# Substitutions in a minibinder against a halobacterial ferredoxin

The target was ferredoxin from Halobacteria.

Target sequence: MEFLDYEAIADRGWDLEDADLFAKAADADLAPADHGRLLVEPDESLLEAAENRGFSWPFSCRGGACANCAVYLVEGELSQPANHILSEEHAERGFRLSCNGYPLSEELKVVFNVKHLPELDELRLPPGPFRRAASE

Starting binder sequence: PSHMPRFSEEELERRLEEMRRRYEELNRKHGEKYDEEMVEDLVGMIKHINKHVRLTREEFREVFRNEFRGYGVKDADEAIDVLIDIFFN

Co-folded model of the target and the binder:
Amino acid sequence: MEFLDYEAIADRGWDLEDADLFAKAADADLAPADHGRLLVEPDESLLEAAENRGFSWPFSCRGGACANCAVYLVEGELSQPANHILSEEHAERGFRLSCNGYPLSEELKVVFNVKHLPELDELRLPPGPFRRAASE
Amino acid sequence: PSHMPRFSEEELERRLEEMRRRYEELNRKHGEKYDEEMVEDLVGMIKHINKHVRLTREEFREVFRNEFRGYGVKDADEAIDVLIDIFFN
Repeated sequence: MEFLDYEAIADRGWDLEDADLFAKAADADLAPADHGRLLVEPDESLLEAAENRGFSWPFSCRGGACANCAVYLVEGELSQPANHILSEEHAERGFRLSCNGYPLSEELKVVFNVKHLPELDELRLPPGPFRRAASE
Repeated sequence: PSHMPRFSEEELERRLEEMRRRYEELNRKHGEKYDEEMVEDLVGMIKHINKHVRLTREEFREVFRNEFRGYGVKDADEAIDVLIDIFFN
């Protein structure tokens, strides 16, 4: 999987829908946490794969009931056995949940950290006191 | 009902208060297994579900099984049964 942090896109005034988005990212000398590649094993969700390789991607519920772990799928295919919050319209636009997304294609290109986009804004679940205390 | 009802704000708060009492009972039985901050995270999740999603009983169980796993709780079936009893009956 090739991944790109939405903040790196926004900071550079790029557009999420740019056709050359990942080509521009490769030329931009981004930090490894902002743009890179990682292997997703068949039994890992995208979120688990990132965590198992030492990355800290956004999440909250891990159960498909909030949009905190949302990603934008630029290339490839995912299964989502537990998606309770994203509508069919969100999915058609390219949104997926990384906490319950499993690869169905050999190649994936995703933009993570998209939870603050207007389409997803009201679907976020801020971390509660237990989760905040655990993540100091 | 096959799906969690969309409760009014007043009804939801009454059921959330019952949930807190039931979890205090579980804690007396099991020795503070479900601390107050964890319960408040569950409360936040239930408010979010009530506002945004329609879950069946089994979907609701799966969501909360994942939540408790994320908290490091190994055997949460009794705690999840309390939630089903409160929000589906």

All structures and outcomes here were computed, and none was confirmed by experiment.

## E18R

Glu18, on the binder's first helix, made no consistent contact with the target. With E18R, predicted binding held, and the parent was kept. Arg18 found no partner either, so the charge reversal was probably too remote to matter.

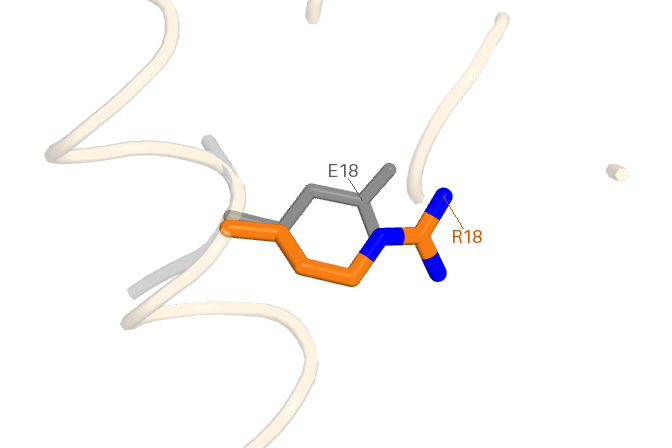
E18R is shown with the old side chain gray and the new one orange; target residues, blue in close-ups, are too distant to appear here. Each close-up shows one of several predicted models, with close polar atoms joined by dashes; the text counts only contacts that most of the models share.

## M45E+E67D

Met45, on helix 2, lay against the target's Cys61 and Leu125, while Glu67, on helix 3, touched target Cys61 and formed a salt bridge with Arg131. Neither mutant nor parent was the better predicted binder, so the parent stayed. Glu45 still reached Leu125 and Asp67 kept the salt bridge. Both left Cys61, and binder His48 lost its hydrogen bond to target Leu123, suggesting that these contacts were dispensable.

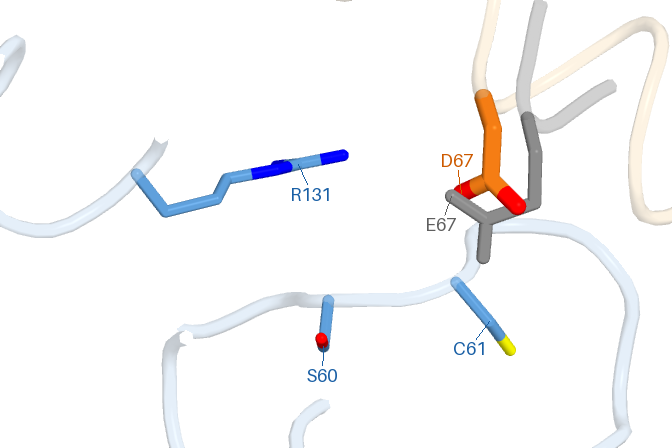
E67D is shown with target Ser60, Cys61 and Arg131.

## H48I

His48, on helix 2, hydrogen-bonded to the target's backbone at Ala65 and Leu123 and nestled among Cys66, Leu123 and Leu125. The predicted outcome of H48I was a large loss, and it was discarded. The mutant could not be placed reliably on the target. Isoleucine's side chain cannot hydrogen-bond, which may have left polar backbone groups without a partner.

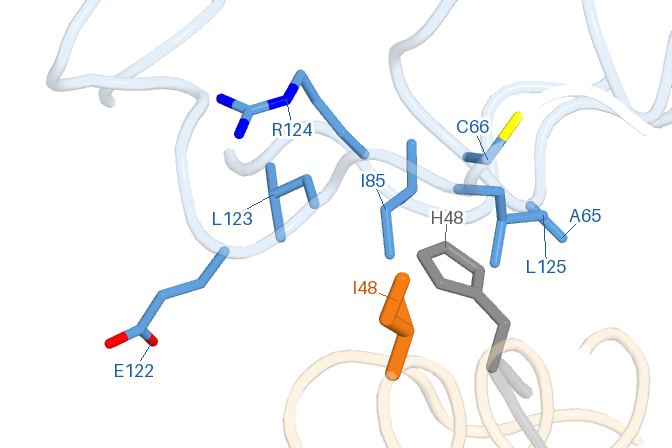
H48I is shown with target residues including Ala65, Cys66, Leu123 and Leu125.

## H48V

This substitution put a smaller branched residue in place of the same histidine, between target Ala65 and Leu123. Predicted affinity stood far below that of the parent, which was retained. Again no convincing complex emerged. Since less bulk did not help, the missing polar ring was the likelier problem.

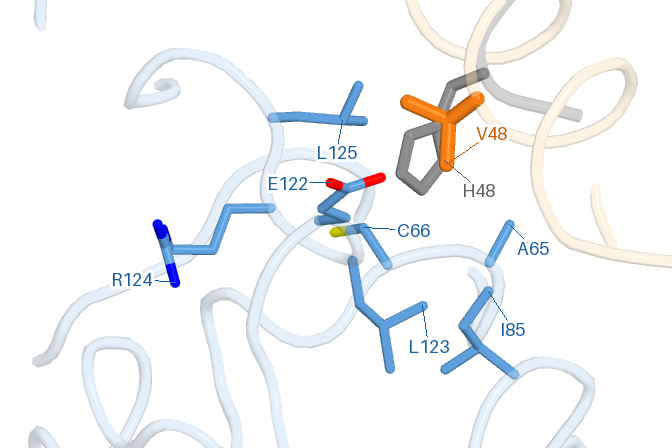
H48V is shown near target Ala65, Cys66, Leu123 and Leu125.

## D35L+L55N

Both positions lay in binder loops, Asp35 against target Phe130 and Leu55 against target His84. Modelled affinity was compromised, and the pair was dropped. The mutant's placement was too uncertain to read contacts from. Asparagine may have covered His84 less well than leucine, but either substitution could have been responsible.

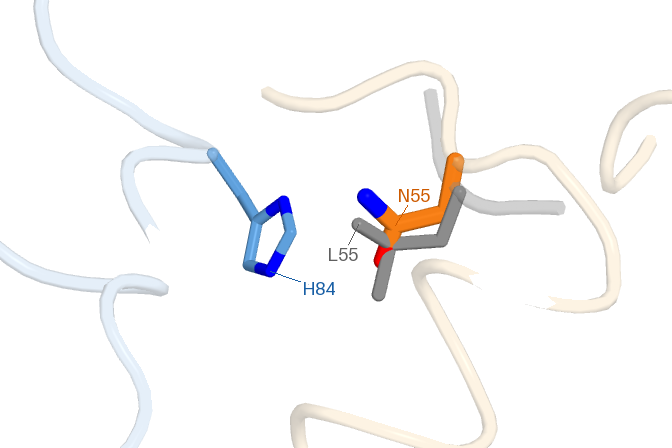
L55N is shown beside target His84.

## H52W

His52, at the end of helix 2, touched the target's Ile85 and Leu123 and hydrogen-bonded to the backbone of Glu122. H52W improved predicted binding, and the mutant became the parent. Trp52 preserved those interactions and also packed against Glu122. The indole probably helped by offering more surface while retaining a ring NH.

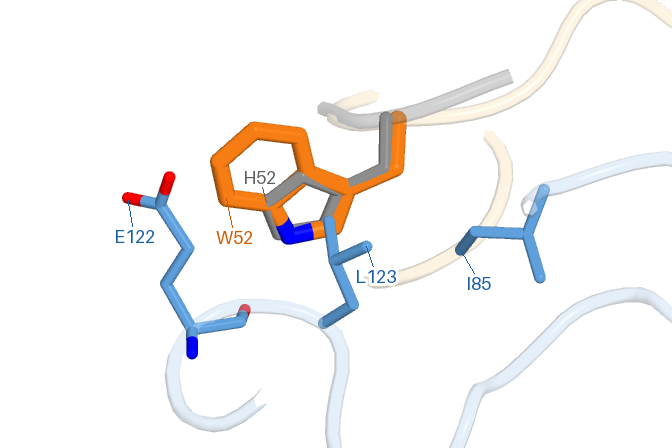
H52W is shown with target Ile85, Glu122 and Leu123.

## V53W+L55T

In the loop after helix 2, Val53 fitted among the target's Ala65, His84 and Ile85, and Leu55 leaned on His84. With V53W+L55T, predicted binding worsened sharply, and the parent was kept. No dependable binding geometry was found. Tryptophan may have overfilled the valine's niche, although a cost from Thr55 could not be excluded.

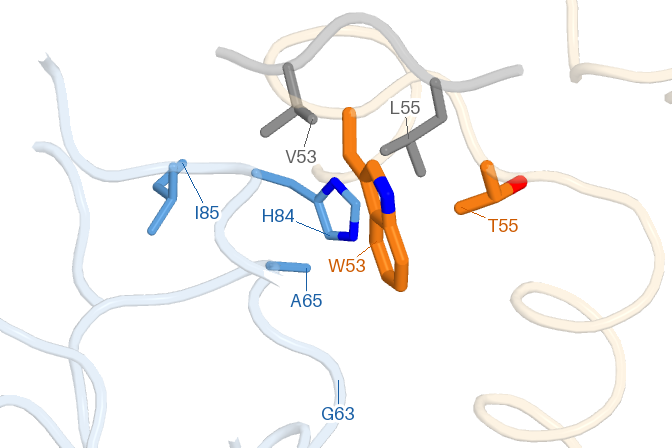
V53W+L55T is shown with target Gly63, Ala65, His84 and Ile85.

## F64W

Phe64, on helix 3, had no persistent contact with the target. Of the two designs, the mutant was the better predicted binder, and it became the parent. Trp64 also stayed off the target, but binder Val63 regained contact with target Ala65, and binder His48 lost its hydrogen bond to target Leu123. The contacts did not clearly explain the gain; the larger ring may have adjusted the binder's internal packing.

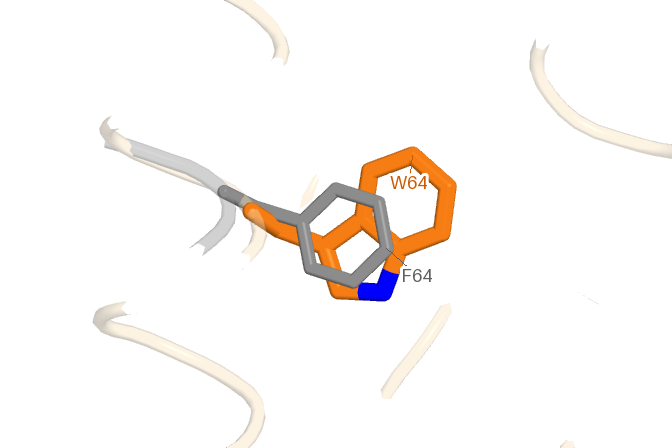
F64W is shown with no target residue near enough to draw.

## V53S

The binder's Val53 still sat among target Ala65, His84 and Ile85. The computed result of V53S was a severe loss, and it was not carried forward. The mutant had no well-defined position on the target. Serine is small and polar, so it probably removed hydrophobic packing that held this loop down.

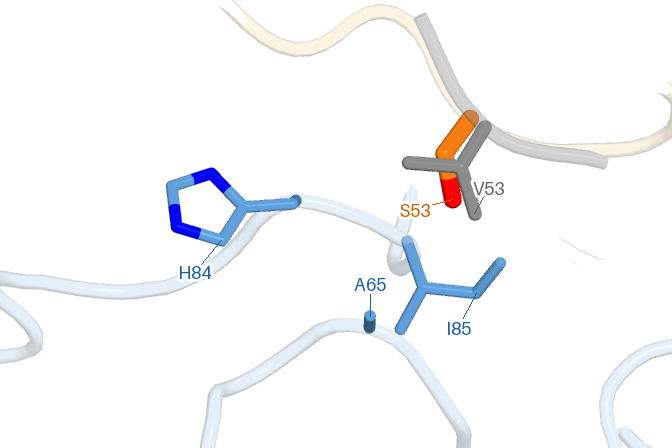
V53S is shown with target Ala65, His84 and Ile85.

## M38H+H48L

On helix 2, Met38 rested on target Phe130, while His48 bonded to the backbone of target Ala65 and touched Cys66, Leu123 and Leu125. Expected affinity fell far below the parent's, and the pair was rejected. There was no trustworthy complex to inspect. Losing His48 could have sufficed, given the earlier single mutants, so the effect of His38 remained unknown.

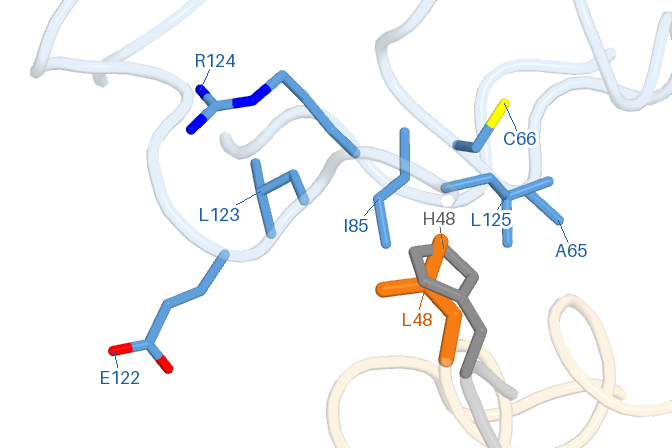
H48L is shown near target Ala65, Cys66, Leu123 and Leu125.

## D41W+H48F

Asp41, on helix 2, touched the target's Gly128 and Phe130 and hydrogen-bonded to the backbone of Phe130 and Arg131; binder His48 bonded to the backbone of target Ala65. Predicted affinity was badly compromised, and the parent stayed. The binding mode became uncertain. Phenylalanine offered a ring without polar atoms, and tryptophan could not accept hydrogen bonds as a carboxylate does, so both anchors were plausibly lost.

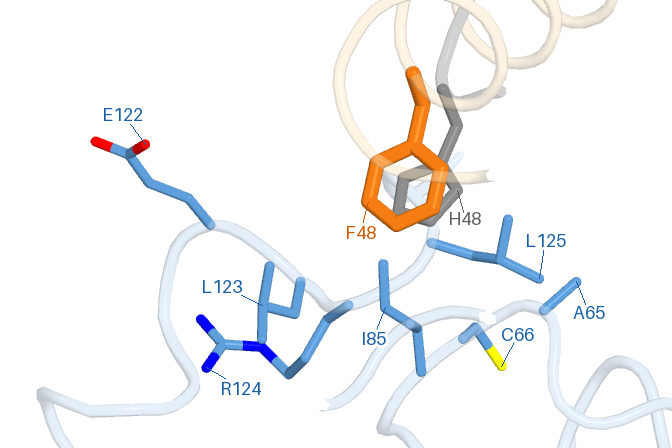
H48F is shown near target Ala65, Cys66, Leu123 and Leu125.

## M45F+W52H

In this parent, Met45 touched only target Leu125. Trp52, here returned to histidine, lay against target Glu122 and Leu123 and bonded to the Glu122 backbone. The pair improved modelled binding and was carried forward.

Phe45 spanned target Cys61, Ala65 and Leu125, while His52 kept the tryptophan's contacts and reached target Ile85. Binder Tyr71 also gained a hydrogen bond to target Arg131. Fuller packing by the phenyl ring was an attractive explanation, but neither substitution was tested alone in this parent.

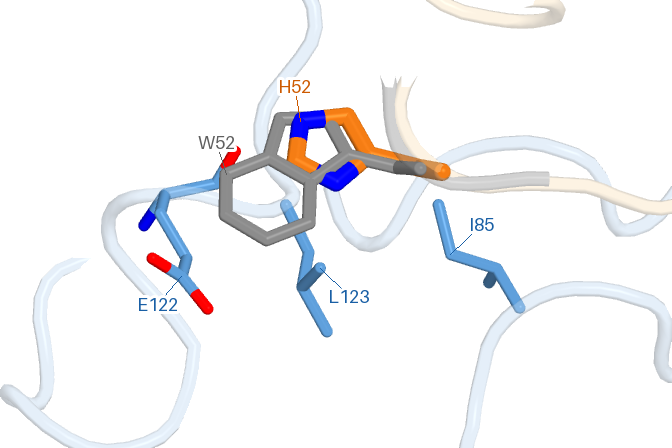
W52H is shown with target Ile85, Glu122 and Leu123.

## E37Q+G44L

On helix 2, Glu37 lay against target Phe130, and Gly44 only grazed target Leu125. With E37Q+G44L, predicted binding improved, giving a new parent. Gln37 contacted target Pro129 as well as Phe130, and Leu44 brushed target Leu125, Gly128 and Pro129, although binder Tyr71 lost its new hydrogen bond. Better coverage of this target segment may have helped, as may replacing a glycine within a helix; the contributions could not be separated.

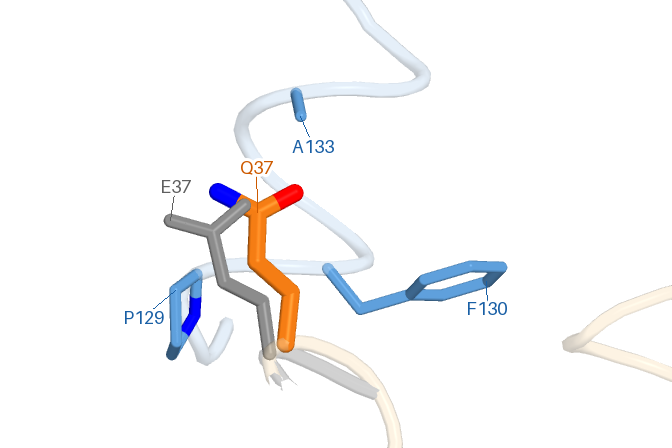
E37Q is shown with target Pro129, Phe130 and Ala133.

## V63I+Y71K

On helix 3, Val63 touched target Ala65, and Tyr71 lay against target Phe130 and Arg131. The parent was by far the better predicted binder and was retained. Ile63 met target His84 instead of Ala65, and Lys71 scarcely reached Phe130. Binder Val53 also left Ala65, and binder Asn66 left target Arg62 and Gly63. Lost aromatic packing, crowding at position 63, or both may have displaced the helix.

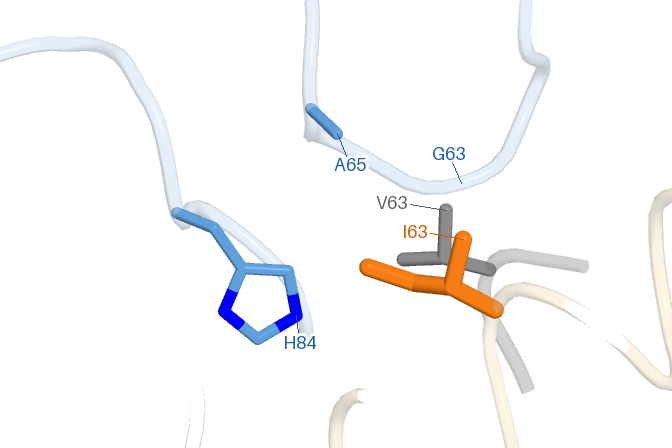
V63I is shown with target Gly63, Ala65 and His84.

## D41M+L55H

Binder Asp41 held the backbone of target Phe130 and Arg131, and the loop residue Leu55 covered target His84. The predicted outcome was a large loss, and the pair was discarded. No reliable arrangement of the chains was obtained. Methionine probably could not replace the carboxylate's hydrogen bonds, although Leu55 had changed too.

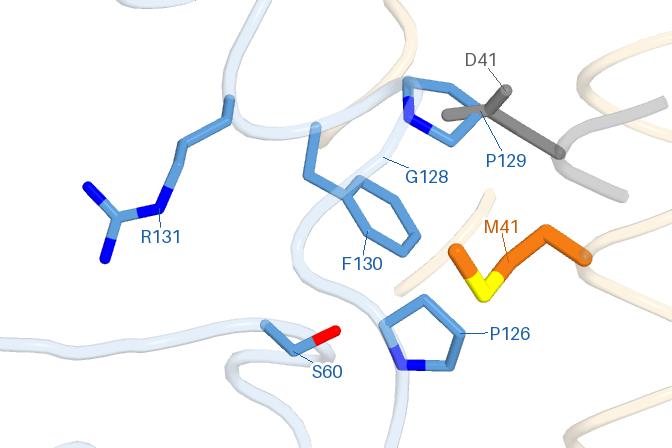
D41M is shown with target residues including Gly128, Pro129, Phe130 and Arg131.

## E40T+V63L

Glu40, on helix 2, rested on target Pro129, and Val63, on helix 3, on target Ala65. Computed affinity stood far below that of the parent, which stayed. Thr40 made no lasting contact, and Leu63 only skimmed target Gly63 and Ala65. Binder Val53 lost target Ile85, and binder Asn66 again lost target Arg62 and Gly63. The resemblance to the Ile63 mutant suggested little room beyond valine, though neither enlargement was tested alone.

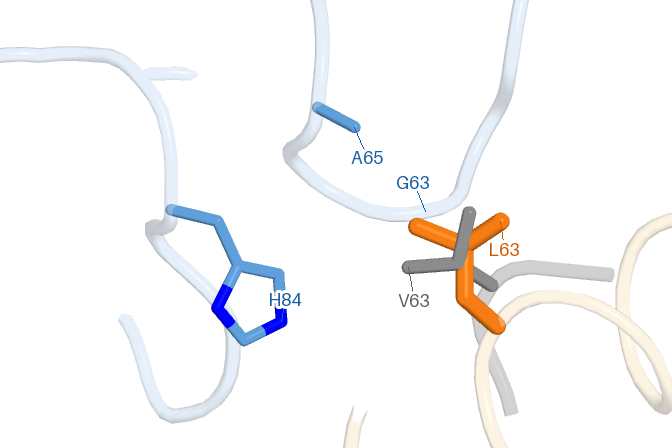
V63L is shown with target Gly63, Ala65 and His84.

## E40K+E67Q

Binder Glu40 touched target Pro129, and binder Glu67 paired with target Arg131. Predicted affinity was severely compromised, and the mutant was dropped. Lys40 had no stable partner, and Gln67, without the salt bridge, just brushed target Ser60, Cys61 and Pro129.

Binder Gln37 and Met38 came off target Phe130, while binder Asp41 paired with target Arg132 and binder Tyr71 met Pro129. Removing negative charge near Arg131 probably let this target segment settle differently.

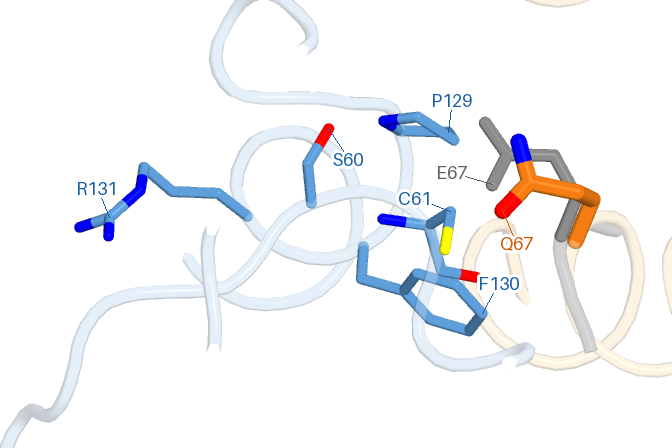
E67Q is shown with target Ser60, Cys61, Pro129, Phe130 and Arg131.

## H48Y

Binder His48 still bonded to the backbone of target Ala65, among Cys66, Leu123 and Leu125. H48Y impaired predicted binding, and the parent was kept. Tyr48 retained the packing and added target Ile85, but bonded to the backbone of Leu123 instead of Ala65, while binder Val53 lost Ala65 and Ile85. A polar ring seemed partly acceptable here, though tyrosine's length may have pushed the neighbouring loop away.

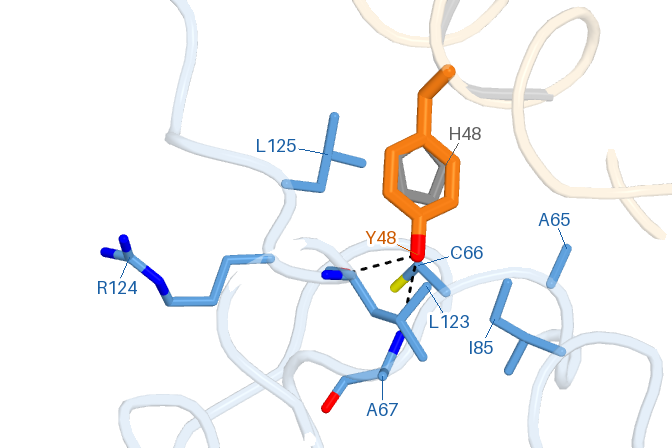
H48Y is shown near target Ala65, Cys66, Ile85, Leu123 and Leu125.

## E67F

Glu67, on helix 3, formed the salt bridge with target Arg131. With E67F, predicted binding worsened greatly, and the parent stood. Binder Phe67 and Phe45 both met target Phe130, and binder Tyr71 reached target Pro129, while binder Gln37 and Met38 lost their hold on that segment. The similar rearrangement with Gln67 suggested that the salt bridge kept the segment in register, and that new aromatic contacts could not compensate.

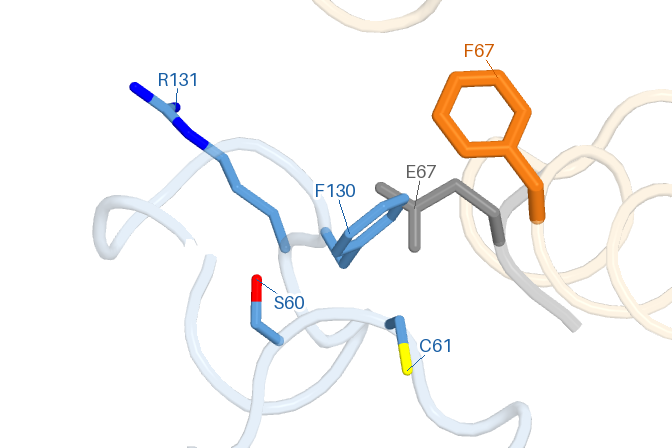
E67F is shown with target Ser60, Cys61, Phe130 and Arg131.

## E37Q+G44L+M45F+F64W

The best design overall carried these four substitutions, with position 52 back at histidine. It was predicted to bind far better than the starting design, with a confidently modelled interface.

Final sequence: PSHMPRFSEEELERRLEEMRRRYEELNRKHGEKYDEQMVEDLVLFIKHINKHVRLTREEFREVWRNEFRGYGVKDADEAIDVLIDIFFN

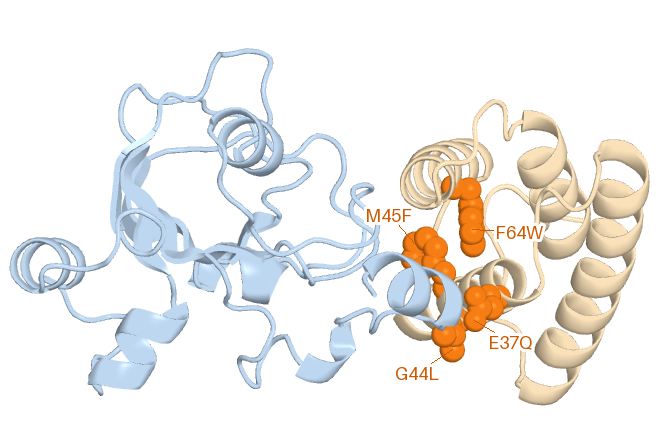
The final complex is shown with the target pale blue, the binder pale orange and the side chains that differ from the start as orange spheres.

## What the predictions favored

The predictions favored polar anchors set within close packing. On the binder, His48 bonded to the backbone of target Ala65, and every mutant that replaced it fared worse. An acid at binder position 67 paired with target Arg131, with aspartate apparently tolerated. Binder Asp41 held the backbone of target Phe130 and Arg131, though it was changed only in double mutants.

Around these, the binder did best with Gln37, Met38, Glu40 and Tyr71 enclosing target Pro129 and Phe130, and with Val53, Leu55 and Val63 fitting the patch formed by target Ala65, His84 and Ile85. Either histidine or tryptophan at binder position 52 could bond to the backbone of target Glu122. Larger hydrophobic residues at binder positions 44 and 45 accompanied predicted gains, each with a second substitution, and Trp64 helped from outside the interface.

The changes to avoid were nonpolar replacements for the anchors, loss of the charge facing Arg131, and a small polar residue at binder position 53. On the weaker evidence of double mutants, the predictions also disfavored extra bulk at binder positions 53 and 63, polar residues at 55, and replacing Glu40 or Tyr71.